# Fitting a minibinder to a SnoaL-like domain

The surface this binder covers combines a helical face bearing tyrosines and acidic side chains with neighbouring strands and loops. It belongs to a SnoaL-like domain-containing protein from Helotiales.

Target sequence: MAKSKTSEEVSVLAAIQSFSDAIKENSAESLRSLTLSSGSCTRTGINPSSHVNISQAELVGYISDAAKYGDIEGRFDPDEALVKVDGDLAMVWTAWTSFKAGEMTHKGRIVFVLAKSKDDGKWLIVSMPITWSPFE

The starting minibinder, 74 residues long: PSKEEKEKNRQEFLEKRKEEGKEVLKLSEEGDKEADDRLVFIAIFYADASGLPFDPDKYTIKEIRKILKEEFGL

Folding the sequences together gives this model.
Amino acid sequence: MAKSKTSEEVSVLAAIQSFSDAIKENSAESLRSLTLSSGSCTRTGINPSSHVNISQAELVGYISDAAKYGDIEGRFDPDEALVKVDGDLAMVWTAWTSFKAGEMTHKGRIVFVLAKSKDDGKWLIVSMPITWSPFE
Amino acid sequence: PSKEEKEKNRQEFLEKRKEEGKEVLKLSEEGDKEADDRLVFIAIFYADASGLPFDPDKYTIKEIRKILKEEFGL
């Protein structure tokens, strides 16, 4: 039986949905507003050279540039996502799939780590470790 | 955007990544670990824009540098 989500869990998932929407809409402004620029994006892999880290600002830049030539999208299922909230800290554990022009290109597992922003009380993504590999 | 505009934007993306990659490649060869990480991301995005398969899990950083120089034309 599916459990009802709390209002905070809904707000956290809405922030993730907004991030997904911002990619699809190619809104660099929205992507920047949803992410801590100095936060980390860590791609994990199976070899030492495939464990790599860049800033969320760098990742947003790559995504925004790529969106100019491609219909790119990142998707998750909010009903399948695991959400934990404790005060001003949250995390979302979910499958994440990437698409280009409607075709899946990559799949993986992501952990979004979020903090509640002091400025406006909204949830800000502060890191997003991901396993992410080409879809076959 | 039209198909022609998207293709122009794709070519500009590739050129931008190539220009960035040349500078980052030099730093990576000098042992800069942050450059190594950025180089892997450049390779991922460059390969995607080129329609080429690329799985960084299959390669060492030395091999990725070689792929970028010899196959991607950096």

Every structure and outcome here comes from computer prediction, with nothing measured at the bench. Each trial mutates the running best, initially the starting design, and is judged against it.

## 1. F45N, A49S and Y59F

Problem: Binder F45 packs against target L59 and Y62, A49 meets target Y69, and binder Y59 lacks a steady partner. What do F45N, A49S and Y59F do together?

Solution: The design ranks far worse and has no reliable pose. Replacing a hydrophobic ring with polar asparagine is a plausible cause, though untested alone.

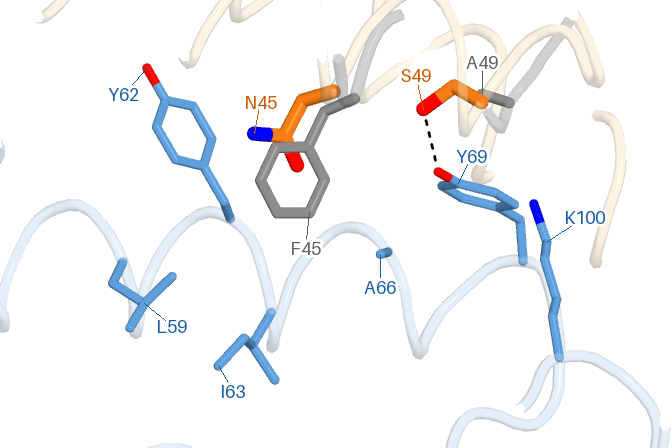
F45N and A49S near target L59, Y62 and Y69, with old side chains gray, new ones orange and target residues blue. Each close-up shows one of several predicted models, with close polar atoms joined by dashes; some don't hold up in repeat predictions, and the text doesn't count them.

## 2. P56Q

Problem: The binder's loop residue P56 rests on target R43. Can P56Q do that job?

Solution: It ranks worse. Glutamine still meets R43, so proline's rigidity may be what the loop misses.

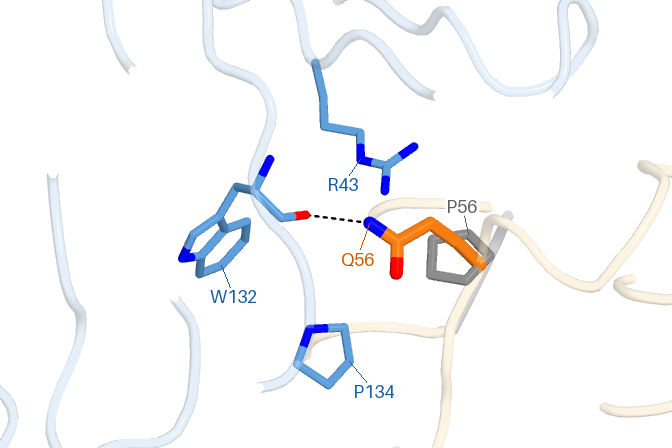
P56Q beside target R43, W132 and P134.

## 3. Y59I

Problem: Binder Y59, in the same loop, has no consistent target contact. Does Y59I matter?

Solution: The mutation is predicted to be damaging. Its backbone hydrogen-bonds to target S49, and binder D57 gains a bond to target S133, so the contacts leave the decline unexplained.

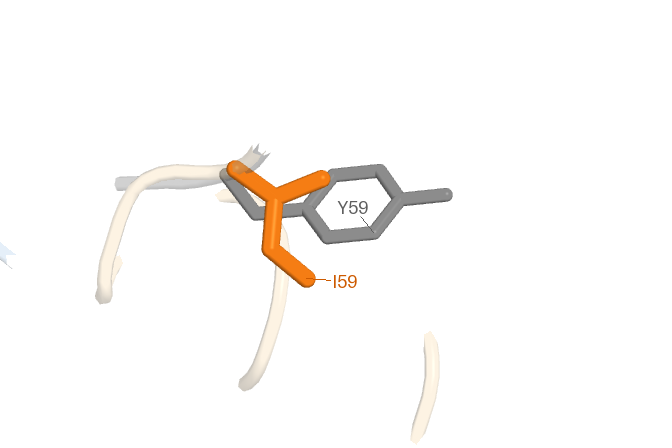
Y59I, with no target residue close enough to draw.

## 4. E20Y and I44Q

Problem: On the binder's first helix, E20 packs against and hydrogen-bonds to target Y62. On the second, I44 touches target W132. How do E20Y and I44Q fare?

Solution: They rank far worse, leaving the pose uncertain. Either tyrosine's bulk or glutamine's polarity could be responsible.

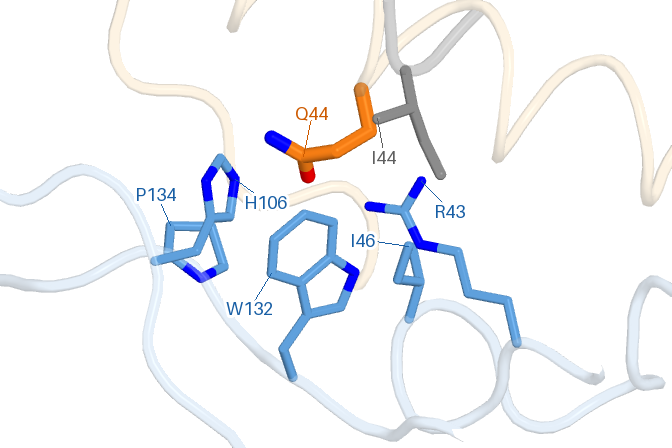
I44Q near target R43, I46 and W132.

## 5. V24I, K26A and V40I

Problem: Binder V40 touches target V52, while V24 and K26 have no regular partners. What follows from V24I, K26A and V40I?

Solution: This combination ranks worse. I40 still reaches V52, but binder E20 and F45 lose their packing on target Y62 and L59, respectively. Added bulk may shift the helices.

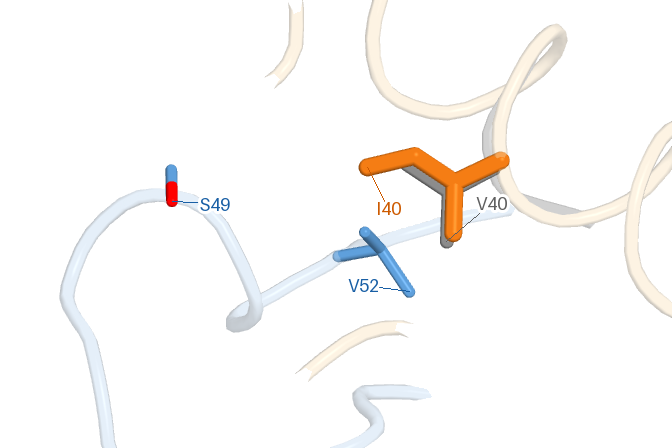
V40I beside target S49 and V52.

## 6. F13W, R17H and D48Y

Problem: Binder F13 lies against target D65, A66 and Y69. R17 touches target Y62 and pairs with D65, while D48 holds target K100 by a salt bridge and a backbone hydrogen bond. What of F13W, R17H and D48Y?

Solution: They are predicted to be severely damaging, and no dependable pose emerges. Crowding and lost charge pairs are both possible causes.

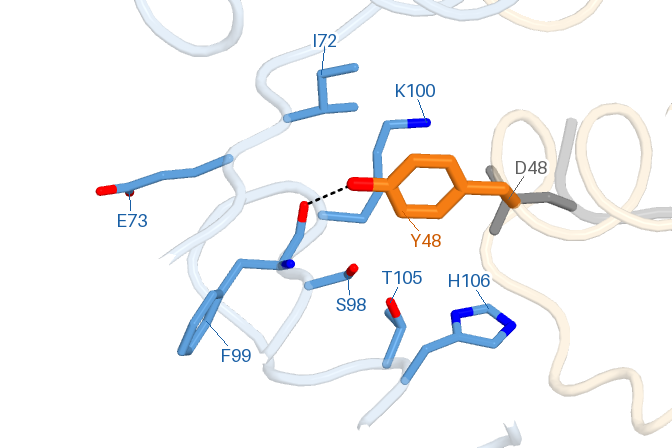
D48Y near target S98, K100 and H106.

## 7. N9F, E23K and L74I

Problem: Binder N9 touches target K68 and Y69 and hydrogen-bonds to K68's backbone. E23 and L74 make no steady contact. Where do N9F, E23K and L74I lead?

Solution: The design ranks better and becomes the running best. F9 keeps both neighbours without the hydrogen bond, and binder F41 gains target N53. A ring may suit lysine's hydrocarbon stem, though credit belongs to the whole set.

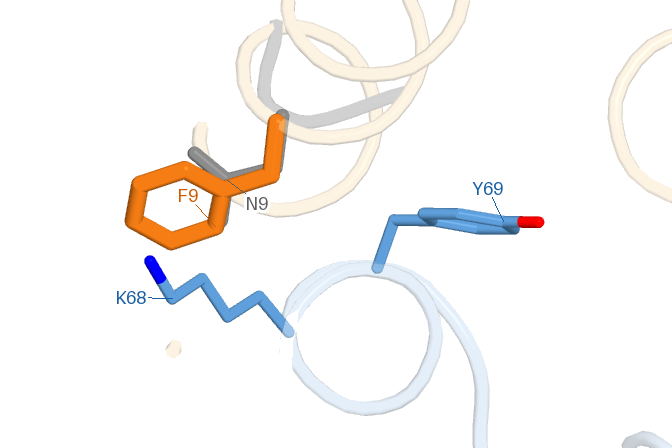
N9F beside target K68 and Y69.

## 8. F9Y, R10N and F41L

Problem: Binder F9 contacts target K68 and Y69, R10 also meets Y69, and F41 covers target V52, N53 and I54. Will F9Y, R10N and F41L serve?

Solution: They rank far worse, with no trustworthy pose. Smaller side chains at 10 and 41 may leave gaps, but the effects cannot be separated.

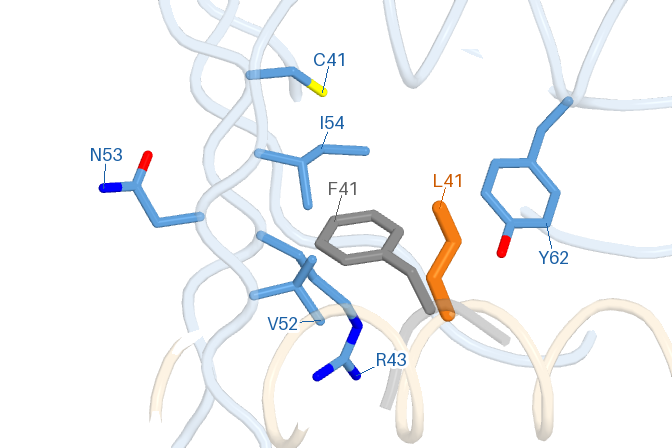
F41L near target R43, V52, N53 and I54.

## 9. D32S and R38K

Problem: Binder D32 sits in a loop without a steady target partner, and R38 forms a salt bridge with target E58. What comes of D32S and R38K?

Solution: The pair is predicted to be advantageous and joins the running best. Lysine preserves the bridge, so the contacts offer no clear explanation.

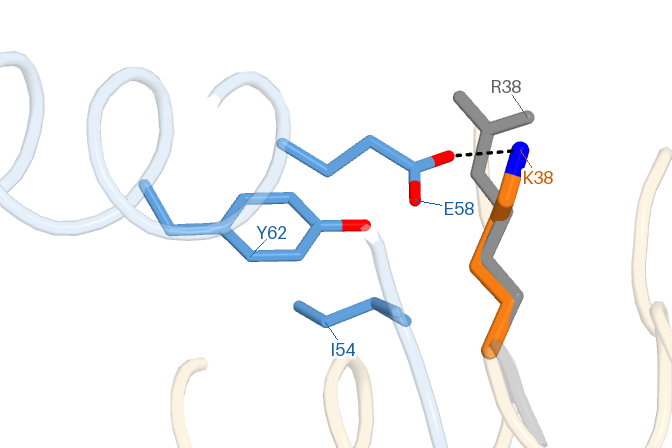
R38K near target I54, E58 and Y62.

## 10. S50A

Problem: The binder's S50, on its second helix, makes no lasting target contact. Is S50A felt?

Solution: Yes, it ranks worse. Alanine has no partner either, so any cause may lie within the binder.

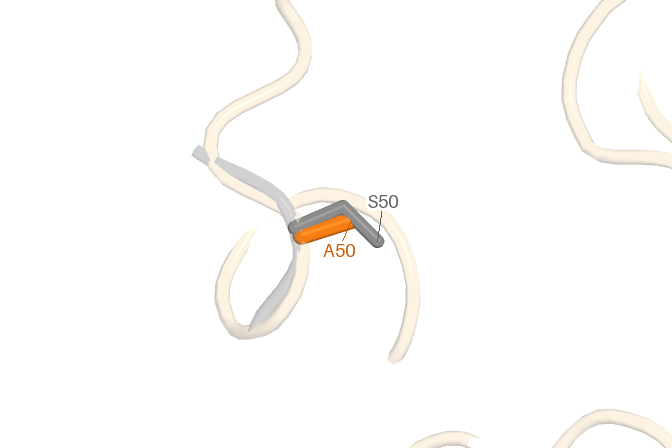
S50A, with no target residue within drawing distance.

## 11. K58N

Problem: Binder K58 is a loop residue without a regular partner. What does K58N change?

Solution: It is predicted to be tolerated, and the running best stands. Asparagine grazes target N47 and binder D55 gains a salt bridge to target R43, with no evident benefit.

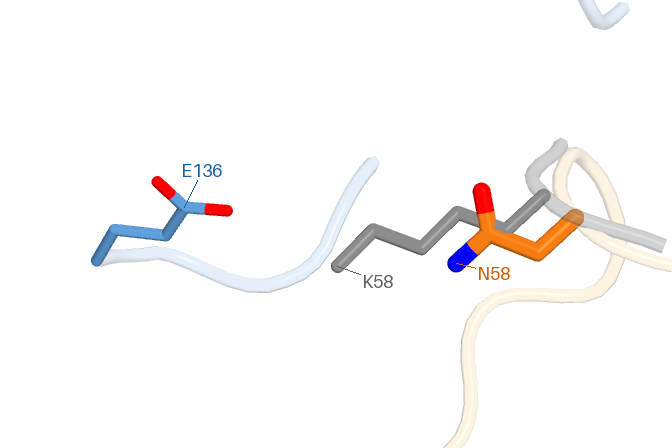
K58N near target E136.

## 12. D48N and P56F

Problem: Binder D48 pairs with target K100, and P56 leans on target R43. How do D48N and P56F compare?

Solution: They rank worse. Neutral N48 keeps the backbone bond but loses the bridge, and F56 finds no steady partner. Binder I44 gains target R43, while D57 loses its bond to target I46's backbone. Lost charge or a reshaped loop could explain the result.

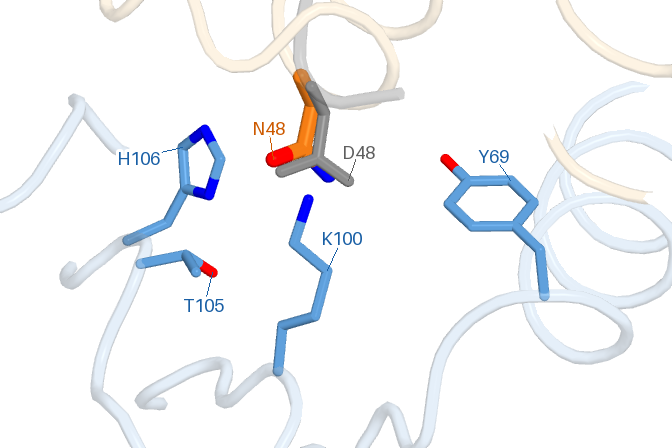
D48N near target Y69, K100 and H106.

## 13. R17L

Problem: Binder R17 packs on target Y62 and bridges to D65. What happens when R17L removes the charge?

Solution: The design ranks better, so L17 is carried forward. Leucine stays on Y62, which binder F13 now reaches too. The bridge disappears, as does packing of binder F9 and A49 on target Y69 and of D57 on target G45. Hydrophobic cover for Y62 probably outweighs these losses.

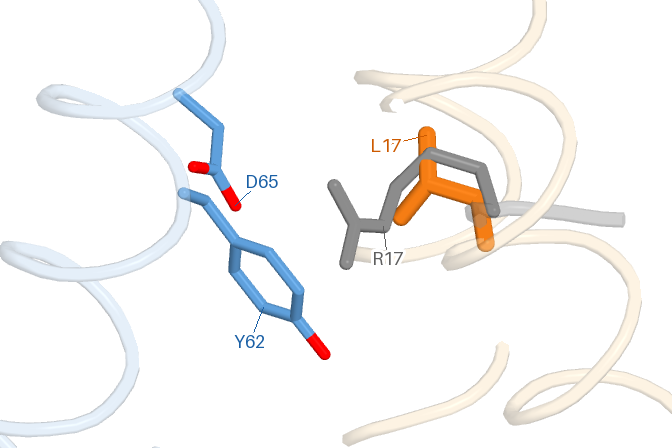
R17L beside target Y62 and D65.

## 14. F13I

Problem: Binder F13 now spans target Y62, D65, A66 and Y69. How does the smaller side chain of F13I fare?

Solution: It ranks about the same and is not adopted. Isoleucine retains only D65 and Y69. Perhaps in compensation, binder F45 reaches target I63 and A66, and D48 hydrogen-bonds to Y69.

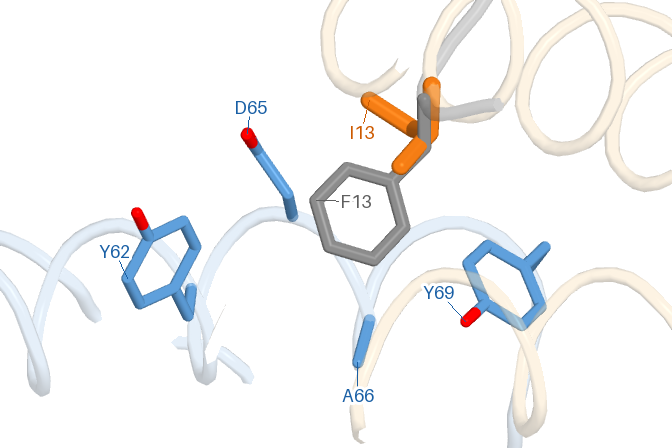
F13I against target Y62, D65, A66 and Y69.

## 15. F13R and Y59S

Problem: Binder F13 covers that same patch, and the backbone of binder Y59 now bonds to target S49. What about F13R and Y59S?

Solution: The pair ranks far worse. Yet R13 packs on target D65, A66 and Y69 and hydrogen-bonds to Y69 and Y62's backbone, while S59 keeps its bond. Burying a charge may be costly, as may losing tyrosine 59, whose replacement also hurts in trial 3.

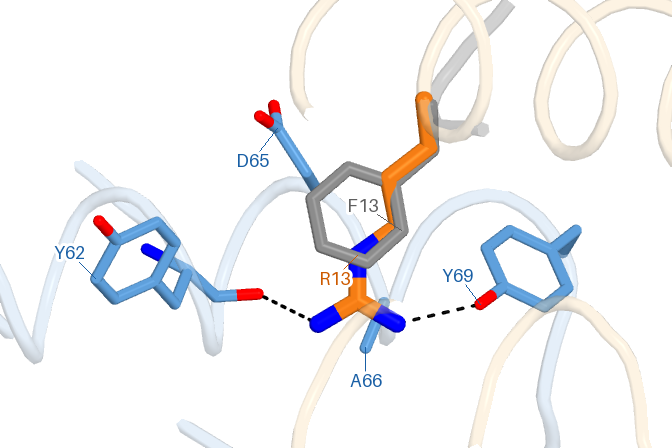
F13R against target Y62, D65, A66 and Y69.

## 16. D37L

Problem: Binder D37 touches target V52 and N53 and hydrogen-bonds to N53's backbone. How does D37L suit this strand?

Solution: It is predicted to be highly damaging. Leucine adds contact with target H51 but cannot make the hydrogen bond, which probably positions the helix. Binder F45 and P56 lose their packing on target L59 and R43, and E20 nears the like charge of target E58.

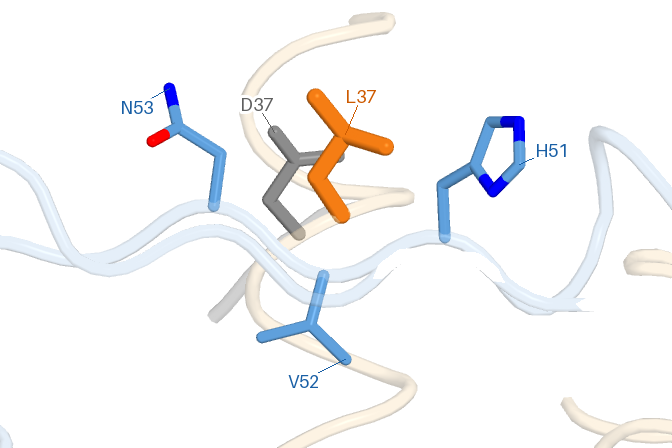
D37L beside target H51, V52 and N53.

## 17. F41Y

Problem: Binder F41 sits on target V52 and I54. What does the hydroxyl of F41Y bring?

Solution: The ranking is essentially unchanged, and F41 stays. Tyrosine keeps the same partners, suggesting that the ring does the work.

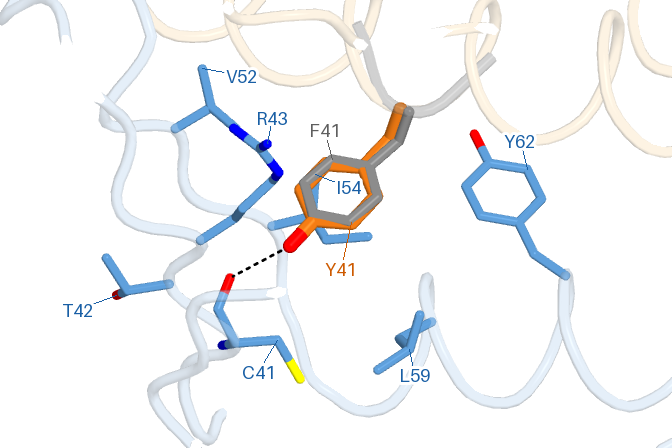
F41Y near target R43, V52 and I54.

## 18. K38R

Problem: Binder K38 packs and pairs with target E58. What if K38R restores arginine?

Solution: It is predicted to be tolerated, so K38 remains. Arginine keeps the bridge and adds a hydrogen bond to target Y62. Either cation seems adequate, which points to D32S as the likelier contributor in trial 9.

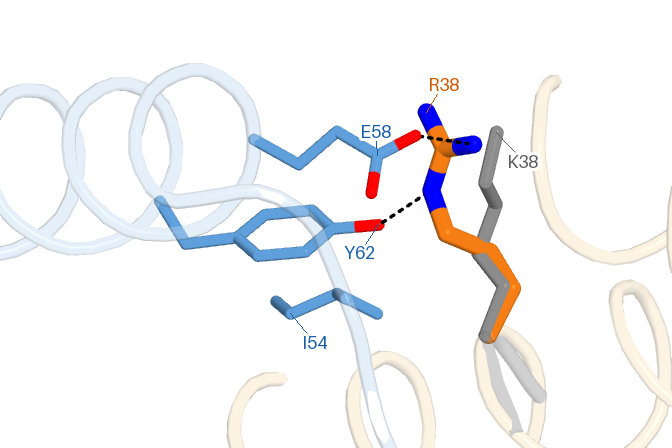
K38R near target I54, E58 and Y62.

## What this target wants

The overall best comes from trial 13 and carries N9F, R17L, E23K, D32S, R38K and L74I. It ranks far better than the start, with a confidently predicted interface.

Final sequence: PSKEEKEKFRQEFLEKLKEEGKKVLKLSEEGSKEADDKLVFIAIFYADASGLPFDPDKYTIKEIRKILKEEFGI

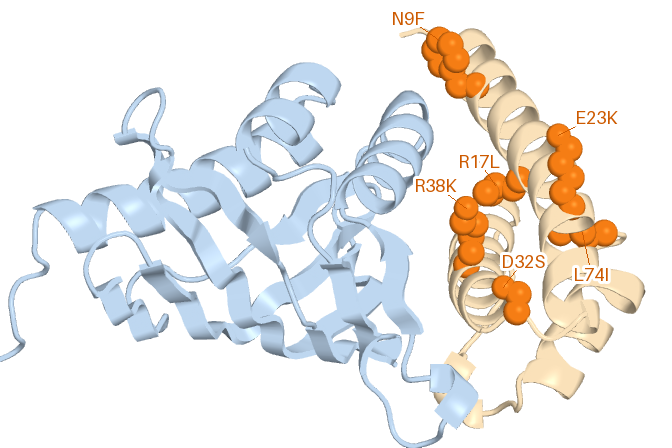
The final complex, with the target pale blue, the binder pale orange and mutated side chains as orange spheres.

The predictions favor hydrophobic cover for the target's helical face: leucine at binder position 17 on Y62, and phenylalanine or isoleucine at 13 against Y69. The best design also places binder F9 on target K68 and F45 on L59 and Y62, though neither is tested alone.

Along the strands, they favor an aromatic ring at binder position 41 over target V52 and I54, and aspartate at 37 to bond with the backbone of target N53. Lysine or arginine at 38 suits target E58. Binder D48 and D57 complement target K100 and R43, though their individual worth is unresolved.

The predictions argue against leucine at binder position 37 and against replacing binder P56, S50 or Y59, however modest their contacts look. Polar substitutions at 13, 44 and 45 also deserve caution, although each appears only alongside other mutations.